Researcher: The target is the archaeal CRISPR type III-B/RAMP module-associated protein Cmr5: MSEIEEFVKALVKGDHKKAVEIAKAVLEESQLKDKWVELAWRGWLAGLEKLSQTSLIVSLMNGLSSEDAKRYANYLESLAQVFSSNLPDRSGFAKGFLKSWVDLLNSYAALKEDRSSQ

The starting nanobody, numbered sequentially along its chain, is: EVQLVESGGGLVQAGESLRLSCAASGSISDFLAVGWYRQPPGKQREGVAAIILKDSINYAESVKGRFAISKANAKNTVYLQMNSLRPEDTAVYYCKVFRGNTYYWGQGTQVTVSS

The two are predicted to dock like this:
């Protein structure tokens, strides 16, 4: 997703102002988004605005390693598969919220391995 | 301080097409999001289509496959091509942009689709 790719570029650079600006731009059009994808973006923005000092999004801004980001992504993807297969009422949450996190974490890990962006 | 002026609205028959334009007073390459909203008679304003960042395009389900949003940076203009119009598309259509942590609205253009 080009939105996640641009957001991740800002996270890898530690560019807090840009990351907040991108998340706000995405959320201005939240009526056009799946509610679970919107919830992920709202959580990311809230974490960046210091509403939760222990959130994973803050760890990414502070330079979480590619290896740790991959570990989180693998865990969340496994959880999403369990919800999609065994808990059909949770399939939207798995496909929207958890997959948004997985996509973000995998994009972060890949960009971090490429020695950051410009 | 961005000013937006919509144009291209009017009265058309069901099945016809219209193209809306939104002329912006600033460079649209600086906008993080541009979009179209509409307010049907007696209803809340609702999102129609948006371009987020460079090329992330989203549509409301009710217009997918019939409407197309685009922009022309050289003309500082955002477009909404509306094909296969239906009476339920009748609304005032607004453009909206997001820049500098602030959003701006146009004044709206009326689209009326008769059966």
């Amino acid at each position: 997703m080009s939105e996640i790719e641009e957001f991740v570029k800002a996270l890898v650079k530690g560019d807090h102002k840009k990351a907040v600006e991108i998340a706000k731009a995405v959320l201005e059009e939240s009526q056009l988004k799946d509610k679970w994808v919107e919830l992920a973006w709202r959580g990311w923005l809230a974490g960046l605005e210091k509403l939760s000092q222990t959130s994973l999004i803050v760890s990414l801004m502070n330079g979480l390693s590619s290896e740790d980001a991959k570990r989180y992504a693998n865990y969340l993807e496994s959880l999403a598969q369990v919800f999609s297969s065994n808990l059909p009422d949770r399939s939207g949450f798995a496909k929207g919220f958890l997959k948004s996190w997985v996509d973000l974490l995998n994009s972060y890990a890949a960009l971090k391995e490429d020695r950051s962006s410009q | 301080e961005v000013q937006l002026v919509e144009s291209g609205g009017g009265l058309v028959q069901a099945g016809e097409s219209l193209r809306l334009s939104c002329a912006a007073s600033g460079s649209i390459s600086d906008f993080l999001a541009v979009g179209w909203y509409r307010q049907p008679p007696g209803k809340q304003r609702e999102g129609v289509a948006a371009i987020i960042l460079k090329d992330s395009i989203n549509y409301a389900e009710s217009v997918k496959g019939r409407f197309a949003i685009s922009k022309a940076n050289a003309k500082n203009t955002v477009y909404l091509q509306m094909n296969s119009l239906r009476p339920e598309d009748t609304a005032v259509y607004y453009c909206k942009v997001f820049r500098g942590n602030t959003y701006y609205w146009g004044q709206g253009t009326q689209v009326t689709v008769s059966s």

Modeller: Every structure and outcome here is a computed prediction, and none is a laboratory measurement.

Researcher: What does mutating the binder's phenylalanine 98 to tyrosine, in CDR3, do?

Modeller: Predicted binding is unchanged. Both rings rest against the target's helical residues Lys24, Ala25 and Glu28, and the added hydroxyl finds no partner. The starting design remains the current lead.

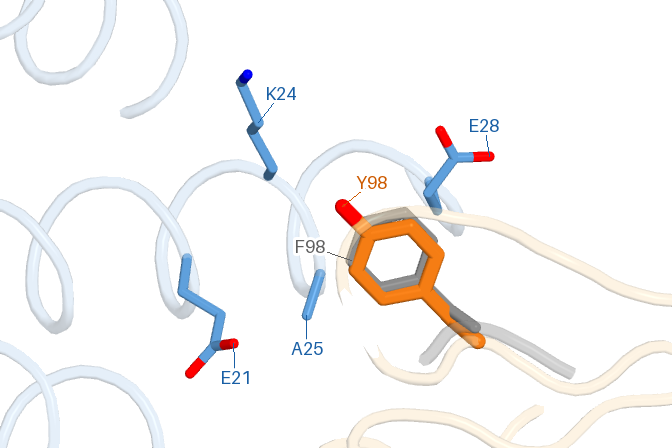
Phenylalanine 98 (gray, old) to tyrosine (orange, new), with target Glu21, Lys24, Ala25 and Glu28 (blue). Here and below, any dashes link polar atoms that lie close in one sampled model; the text follows the consensus of the predictions, so the two can differ.

Researcher: And leucine 32 to phenylalanine, in CDR1?

Modeller: Predicted binding is much weaker. The leucine fits against the target's Glu21 and Ala25, whereas the mutant has no reliable docked position. A rigid ring may be too bulky there.

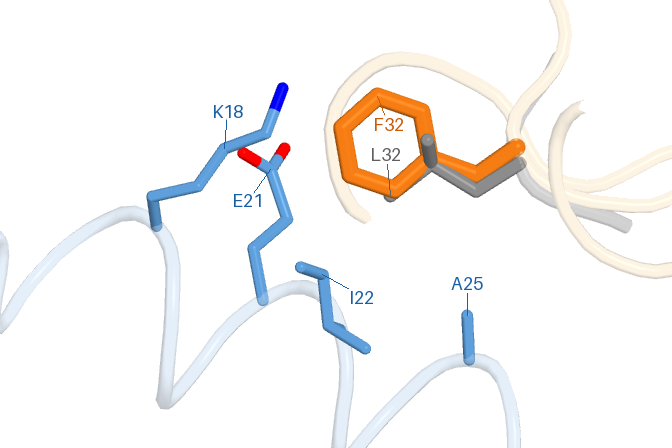
Leucine 32 to phenylalanine, with target Lys18, Glu21, Ile22 and Ala25.

Researcher: How about aspartate 55 to valine in CDR2, with lysine 96 to methionine in CDR3?

Modeller: Together they sharply reduce predicted binding, and the complex becomes uncertain. Asp55 hydrogen-bonds to the target's Ser2, while Lys96 makes a salt bridge and a backbone hydrogen bond with its Glu28. Neither hydrophobic replacement can reproduce these, though the pair leaves open which loss matters more.

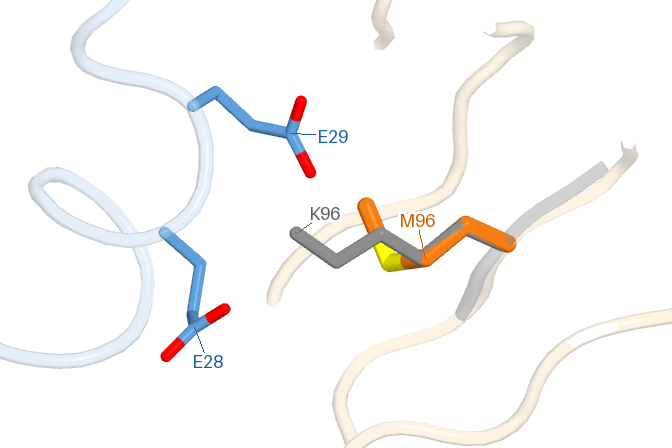
Lysine 96 to methionine, overlaid on the earlier pose, with target Glu28 and Glu29.

Researcher: What about phenylalanine 98 to serine?

Modeller: Predicted binding holds level. Serine gives up the ring's packing and only grazes the target's Glu28. Elsewhere, binder Ser56 gains a backbone hydrogen bond to target Ser2, and binder Asn58 bonds to target Glu3, which may compensate.

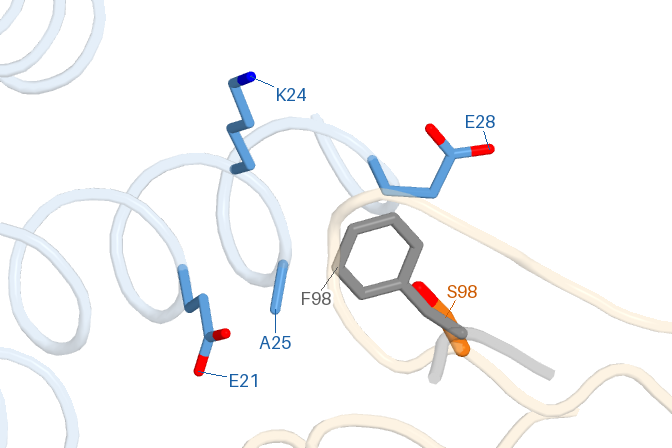
Phenylalanine 98 to serine, with target Lys24, Ala25 and Glu28.

Researcher: Next is alanine 33 to serine, in CDR1.

Modeller: Predicted binding is stronger. Alanine only brushes the target's Ala25 and Glu29, but serine hydrogen-bonds to Glu29. The hydroxyl seems to give that acidic side chain a partner with little added bulk. This design becomes the current lead.

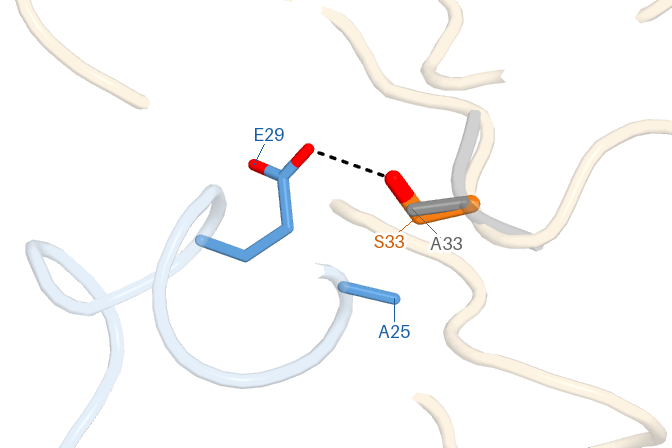
Alanine 33 to serine, with target Ala25 and Glu29.

Researcher: Suppose we add phenylalanine 98 to tyrosine and arginine 99 to leucine, both in CDR3?

Modeller: Predicted binding improves, so both carry forward. Tyr98 lies against the target's Ala25 and Glu28 but no longer Lys24, and neither residue at 99 keeps a stable target contact. Binder Ser56 gains a backbone bond to target Ser2, while framework Tyr37 loses its bond to the target's Glu28 backbone and its packing against Glu29. These shifts don't clearly explain the gain, and neither mutation can take sole credit.

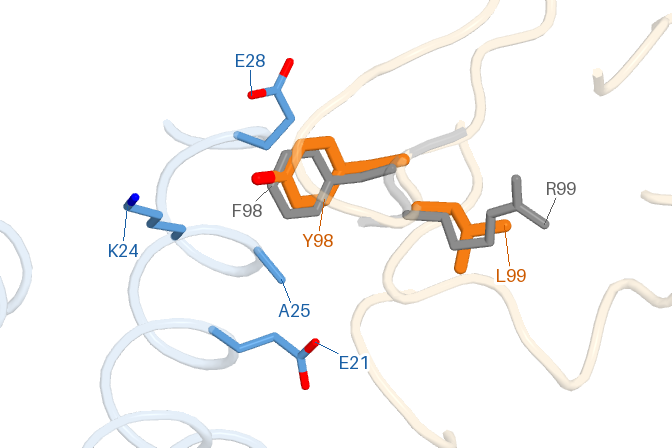
Phenylalanine 98 to tyrosine and arginine 99 to leucine, with target Lys24, Ala25 and Glu28.

Researcher: What happens with tyrosine 103 to threonine, also in CDR3?

Modeller: That strengthens predicted binding. The tyrosine hardly reaches the target's Glu28 in this background, whereas threonine hydrogen-bonds to it. The shorter side chain apparently places its hydroxyl better, outweighing the loss of binder Ser56's backbone bond to target Ser2. The current lead now carries Ser33, Tyr98, Leu99 and Thr103.

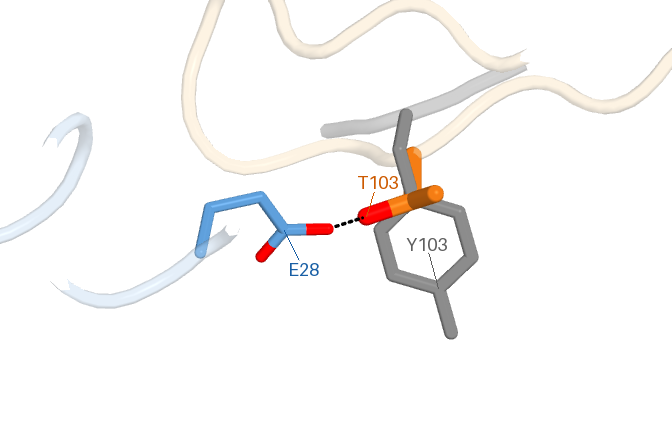
Tyrosine 103 to threonine, with target Glu28.

Researcher: And tyrosine 98 to aspartate?

Modeller: Predicted binding is greatly reduced, with no dependable arrangement of the two proteins. The ring covering the target's Ala25 and Glu28 is gone, and the new negative charge probably repels Glu28.

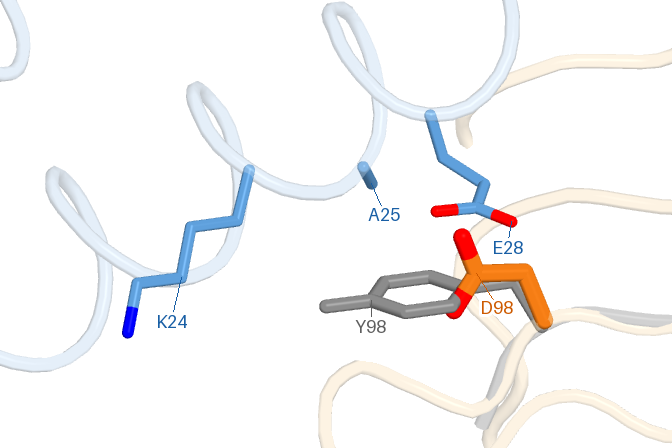
Tyrosine 98 to aspartate, overlaid on the earlier pose, with target Lys24, Ala25 and Glu28.

Researcher: Tyrosine 98 to leucine?

Modeller: Predicted binding is weaker. Leucine still meets the target's Ala25 and Glu28, so the contacts alone don't account for it. A flat ring may cover this stretch of helix better.

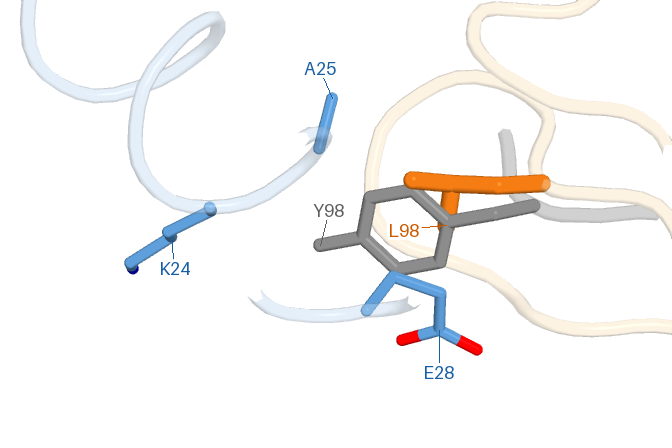
Tyrosine 98 to leucine, with target Lys24, Ala25 and Glu28.

Researcher: How does serine 33 to lysine fare?

Modeller: Predicted binding drops steeply, and the docking becomes unreliable. A positive charge looks attractive beside the target's glutamates, but lysine is probably too long for the space where serine bonds to Glu29.

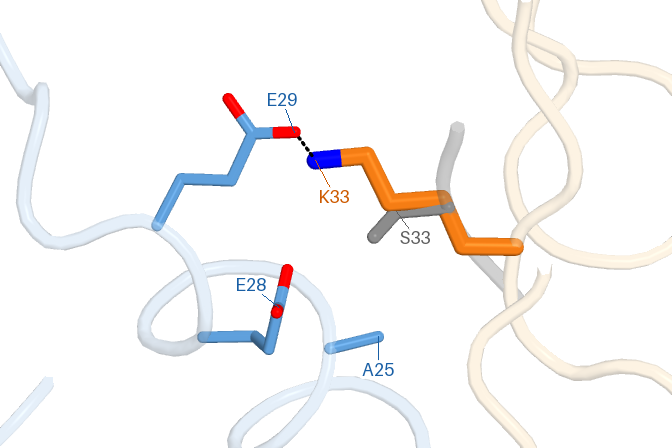
Serine 33 to lysine, with target Ala25, Glu28 and Glu29.

Researcher: And serine 33 to lysine combined with isoleucine 52 to leucine, in CDR2?

Modeller: Predicted binding is again far weaker than the current lead's. The binder's Lys33 leaves target Glu29, bonding instead to the backbone of Ala25 and Glu28 and forming a salt bridge with Glu28. Leu52 keeps target Glu3 and Val26 but trades Glu29 for Ala25. Binder Lys96 loses its backbone bond and packing with Glu28, and binder Asn58 loses its bond to the target's Lys33. The new lysine may disrupt more than it adds, and since it is already harmful alone, leucine's effect is unclear.

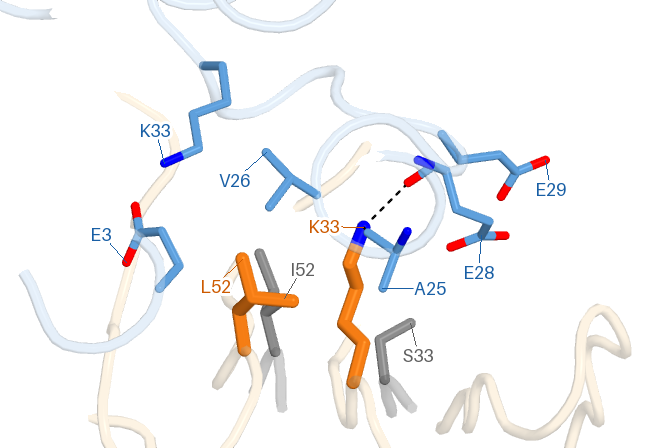
Serine 33 to lysine and isoleucine 52 to leucine, with target Glu3, Ala25, Val26, Glu28 and Glu29.

Researcher: What about serine 33 to asparagine with tyrosine 98 to arginine?

Modeller: Predicted binding is about the same. Asn33 swaps target Glu29 for hydrogen bonds to Glu28 and the Ala25 backbone. Arg98 retains the packing on Ala25 and Glu28 and adds a salt bridge to Glu28. Binder Tyr37 and Leu53 pick up packing on target Glu29 and Val26 respectively, but Lys96 loses its backbone bond to Glu28. Gains and losses seem to cancel, and the current lead stays.

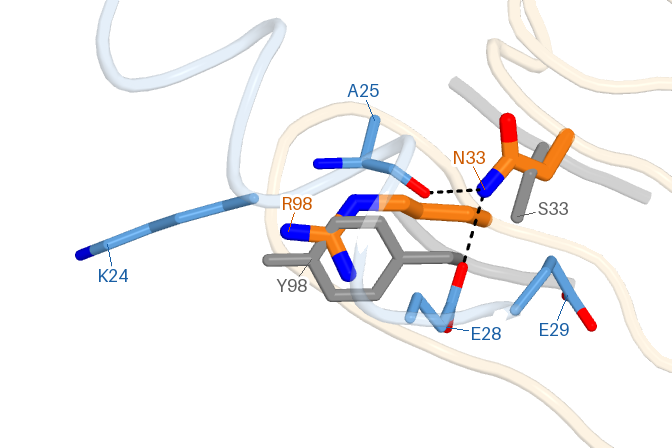
Serine 33 to asparagine and tyrosine 98 to arginine, with target Ala25, Glu28 and Glu29.

Researcher: Alanine 50 to asparagine, in CDR2?

Modeller: Predicted binding is much reduced. Asparagine keeps alanine's contact with the target's Glu29 and even hydrogen-bonds to it, but binder Asn58 loses its bond to target Lys33. Crowding may cost more than the new bond provides.

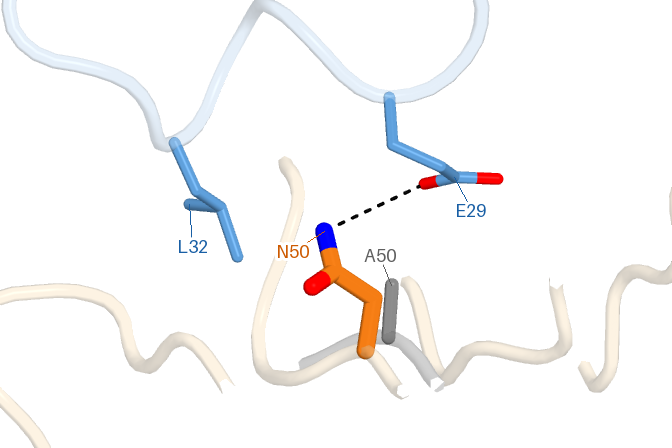
Alanine 50 to asparagine, with target Glu29 and Leu32.

Researcher: What does tyrosine 98 to threonine give?

Modeller: Much weaker predicted binding. Threonine loses the target's Ala25 and scarcely touches Glu28. Serine is tolerated here in the starting design, so small size isn't a full explanation. Threonine's branching or the changed background may matter.

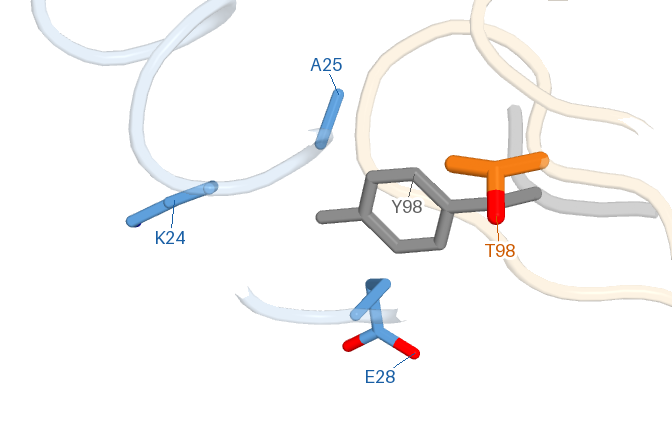
Tyrosine 98 to threonine, with target Lys24, Ala25 and Glu28.

Researcher: And aspartate 55 to serine?

Modeller: Predicted binding is unchanged. In the current lead, Asp55 only skims the target's Ser2, and serine similarly skims Met1, so little seems to be at stake. Aspartate stays.

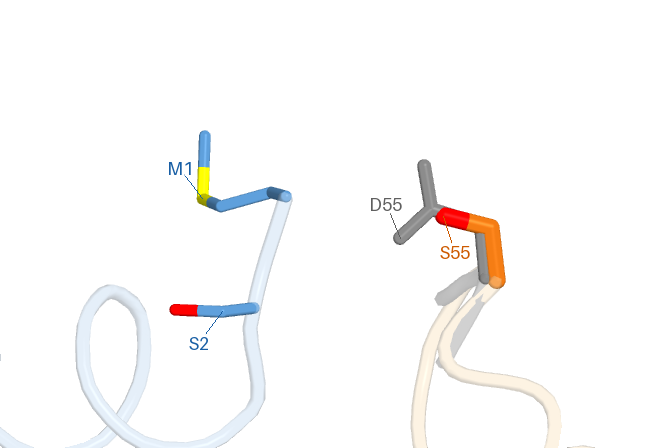
Aspartate 55 to serine, with target Met1 and Ser2.

Researcher: How about tyrosine 59 to isoleucine, in CDR2?

Modeller: It leaves predicted binding essentially where it is. Either residue makes only glancing contact with the target's loop residue Leu32, suggesting a peripheral position. The current lead keeps tyrosine.

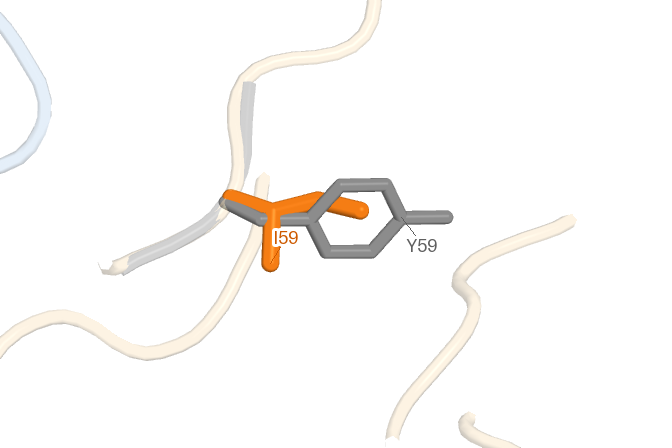
Tyrosine 59 to isoleucine, with no target residue near enough to be drawn.

Researcher: What if aspartate 55 to serine comes with tyrosine 98 to tryptophan?

Modeller: Predicted binding is reduced. Ser55 again just brushes the target's Met1, while Trp98 extends the ring's contacts to Lys24 alongside Ala25 and Glu28. Binder Ile52 gains target Ala25 but loses Glu3. Because Ser55 alone is neutral, tryptophan is the likelier cause, perhaps by nudging the binder out of place.

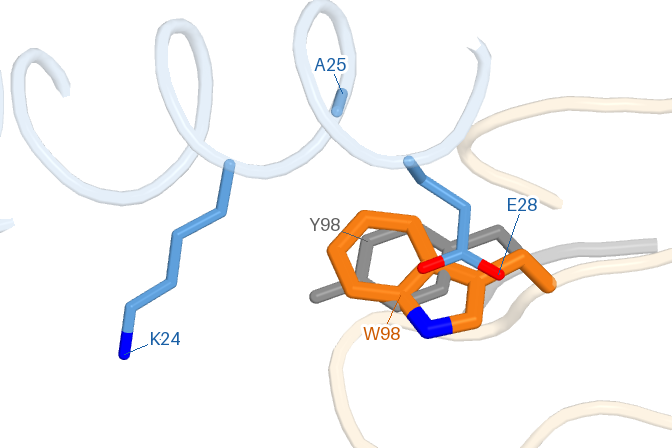
Tyrosine 98 to tryptophan, with target Lys24, Ala25 and Glu28.

Researcher: And isoleucine 52 to arginine?

Modeller: Predicted binding is far weaker, with no trustworthy complex. Isoleucine nestles among the target's Glu3, Val26 and Glu29. Despite those acids, the site probably needs a compact hydrophobic group against Val26, and arginine is long and charged.

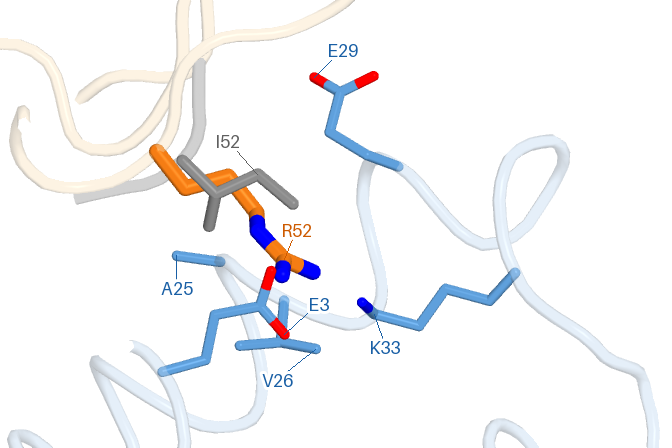
Isoleucine 52 to arginine, overlaid on the earlier pose, with target Glu3, Val26 and Glu29.

Researcher: Which design is best overall?

Modeller: The one combining alanine 33 to serine, phenylalanine 98 to tyrosine, arginine 99 to leucine and tyrosine 103 to threonine. Its predicted binding is much stronger than the starting design's, and its interface is modelled with confidence.

Its sequence is: EVQLVESGGGLVQAGESLRLSCAASGSISDFLSVGWYRQPPGKQREGVAAIILKDSINYAESVKGRFAISKANAKNTVYLQMNSLRPEDTAVYYCKVYLGNTTYWGQGTQVTVSS

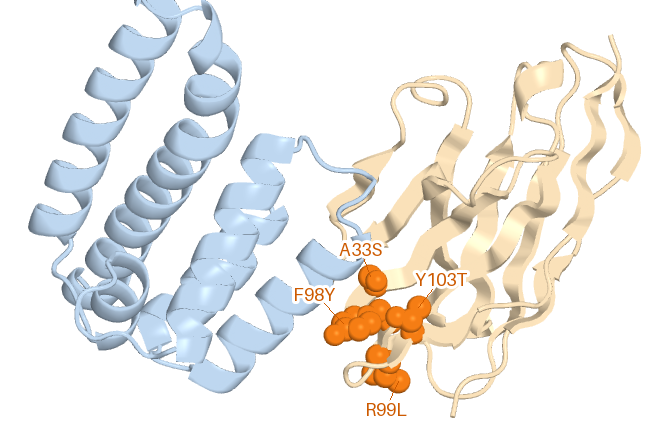
The whole final complex, target pale blue and binder pale orange, with side chains that differ from the start as orange spheres.

Researcher: What does this target want from a binder?

Modeller: The predictions favor well-placed polar partners for its Glu28 and Glu29. The binder's small hydroxyl residues Thr103 and Ser33 bond to these respectively, Tyr37 also bonds to Glu29, and Lys96 forms salt bridges with both.

Around them, the predictions favor closely fitting hydrophobic side chains: binder Leu32 against target Glu21 and Ala25, Ala50 against Glu29, Ile52 against Glu3, Val26 and Glu29, and Leu53 against Glu3, Glu6 and Ile22. Binder Ser56 bonds to the target's Glu3, while Asn58 and the Gly47 backbone hold the target's loop at Lys33 and Gln31.

At binder position 98, tyrosine does better in the improved background than leucine, threonine, aspartate and probably tryptophan, although arginine paired with Asn33 matches it. Positions 55 and 59 appear more forgiving.

The predictions argue against phenylalanine at 32, asparagine at 50, lysine at 33 and arginine at 52. Even on this acidic surface, an extra positive charge or hydrogen bond seems to help only where the side chain fits without disturbing its neighbors.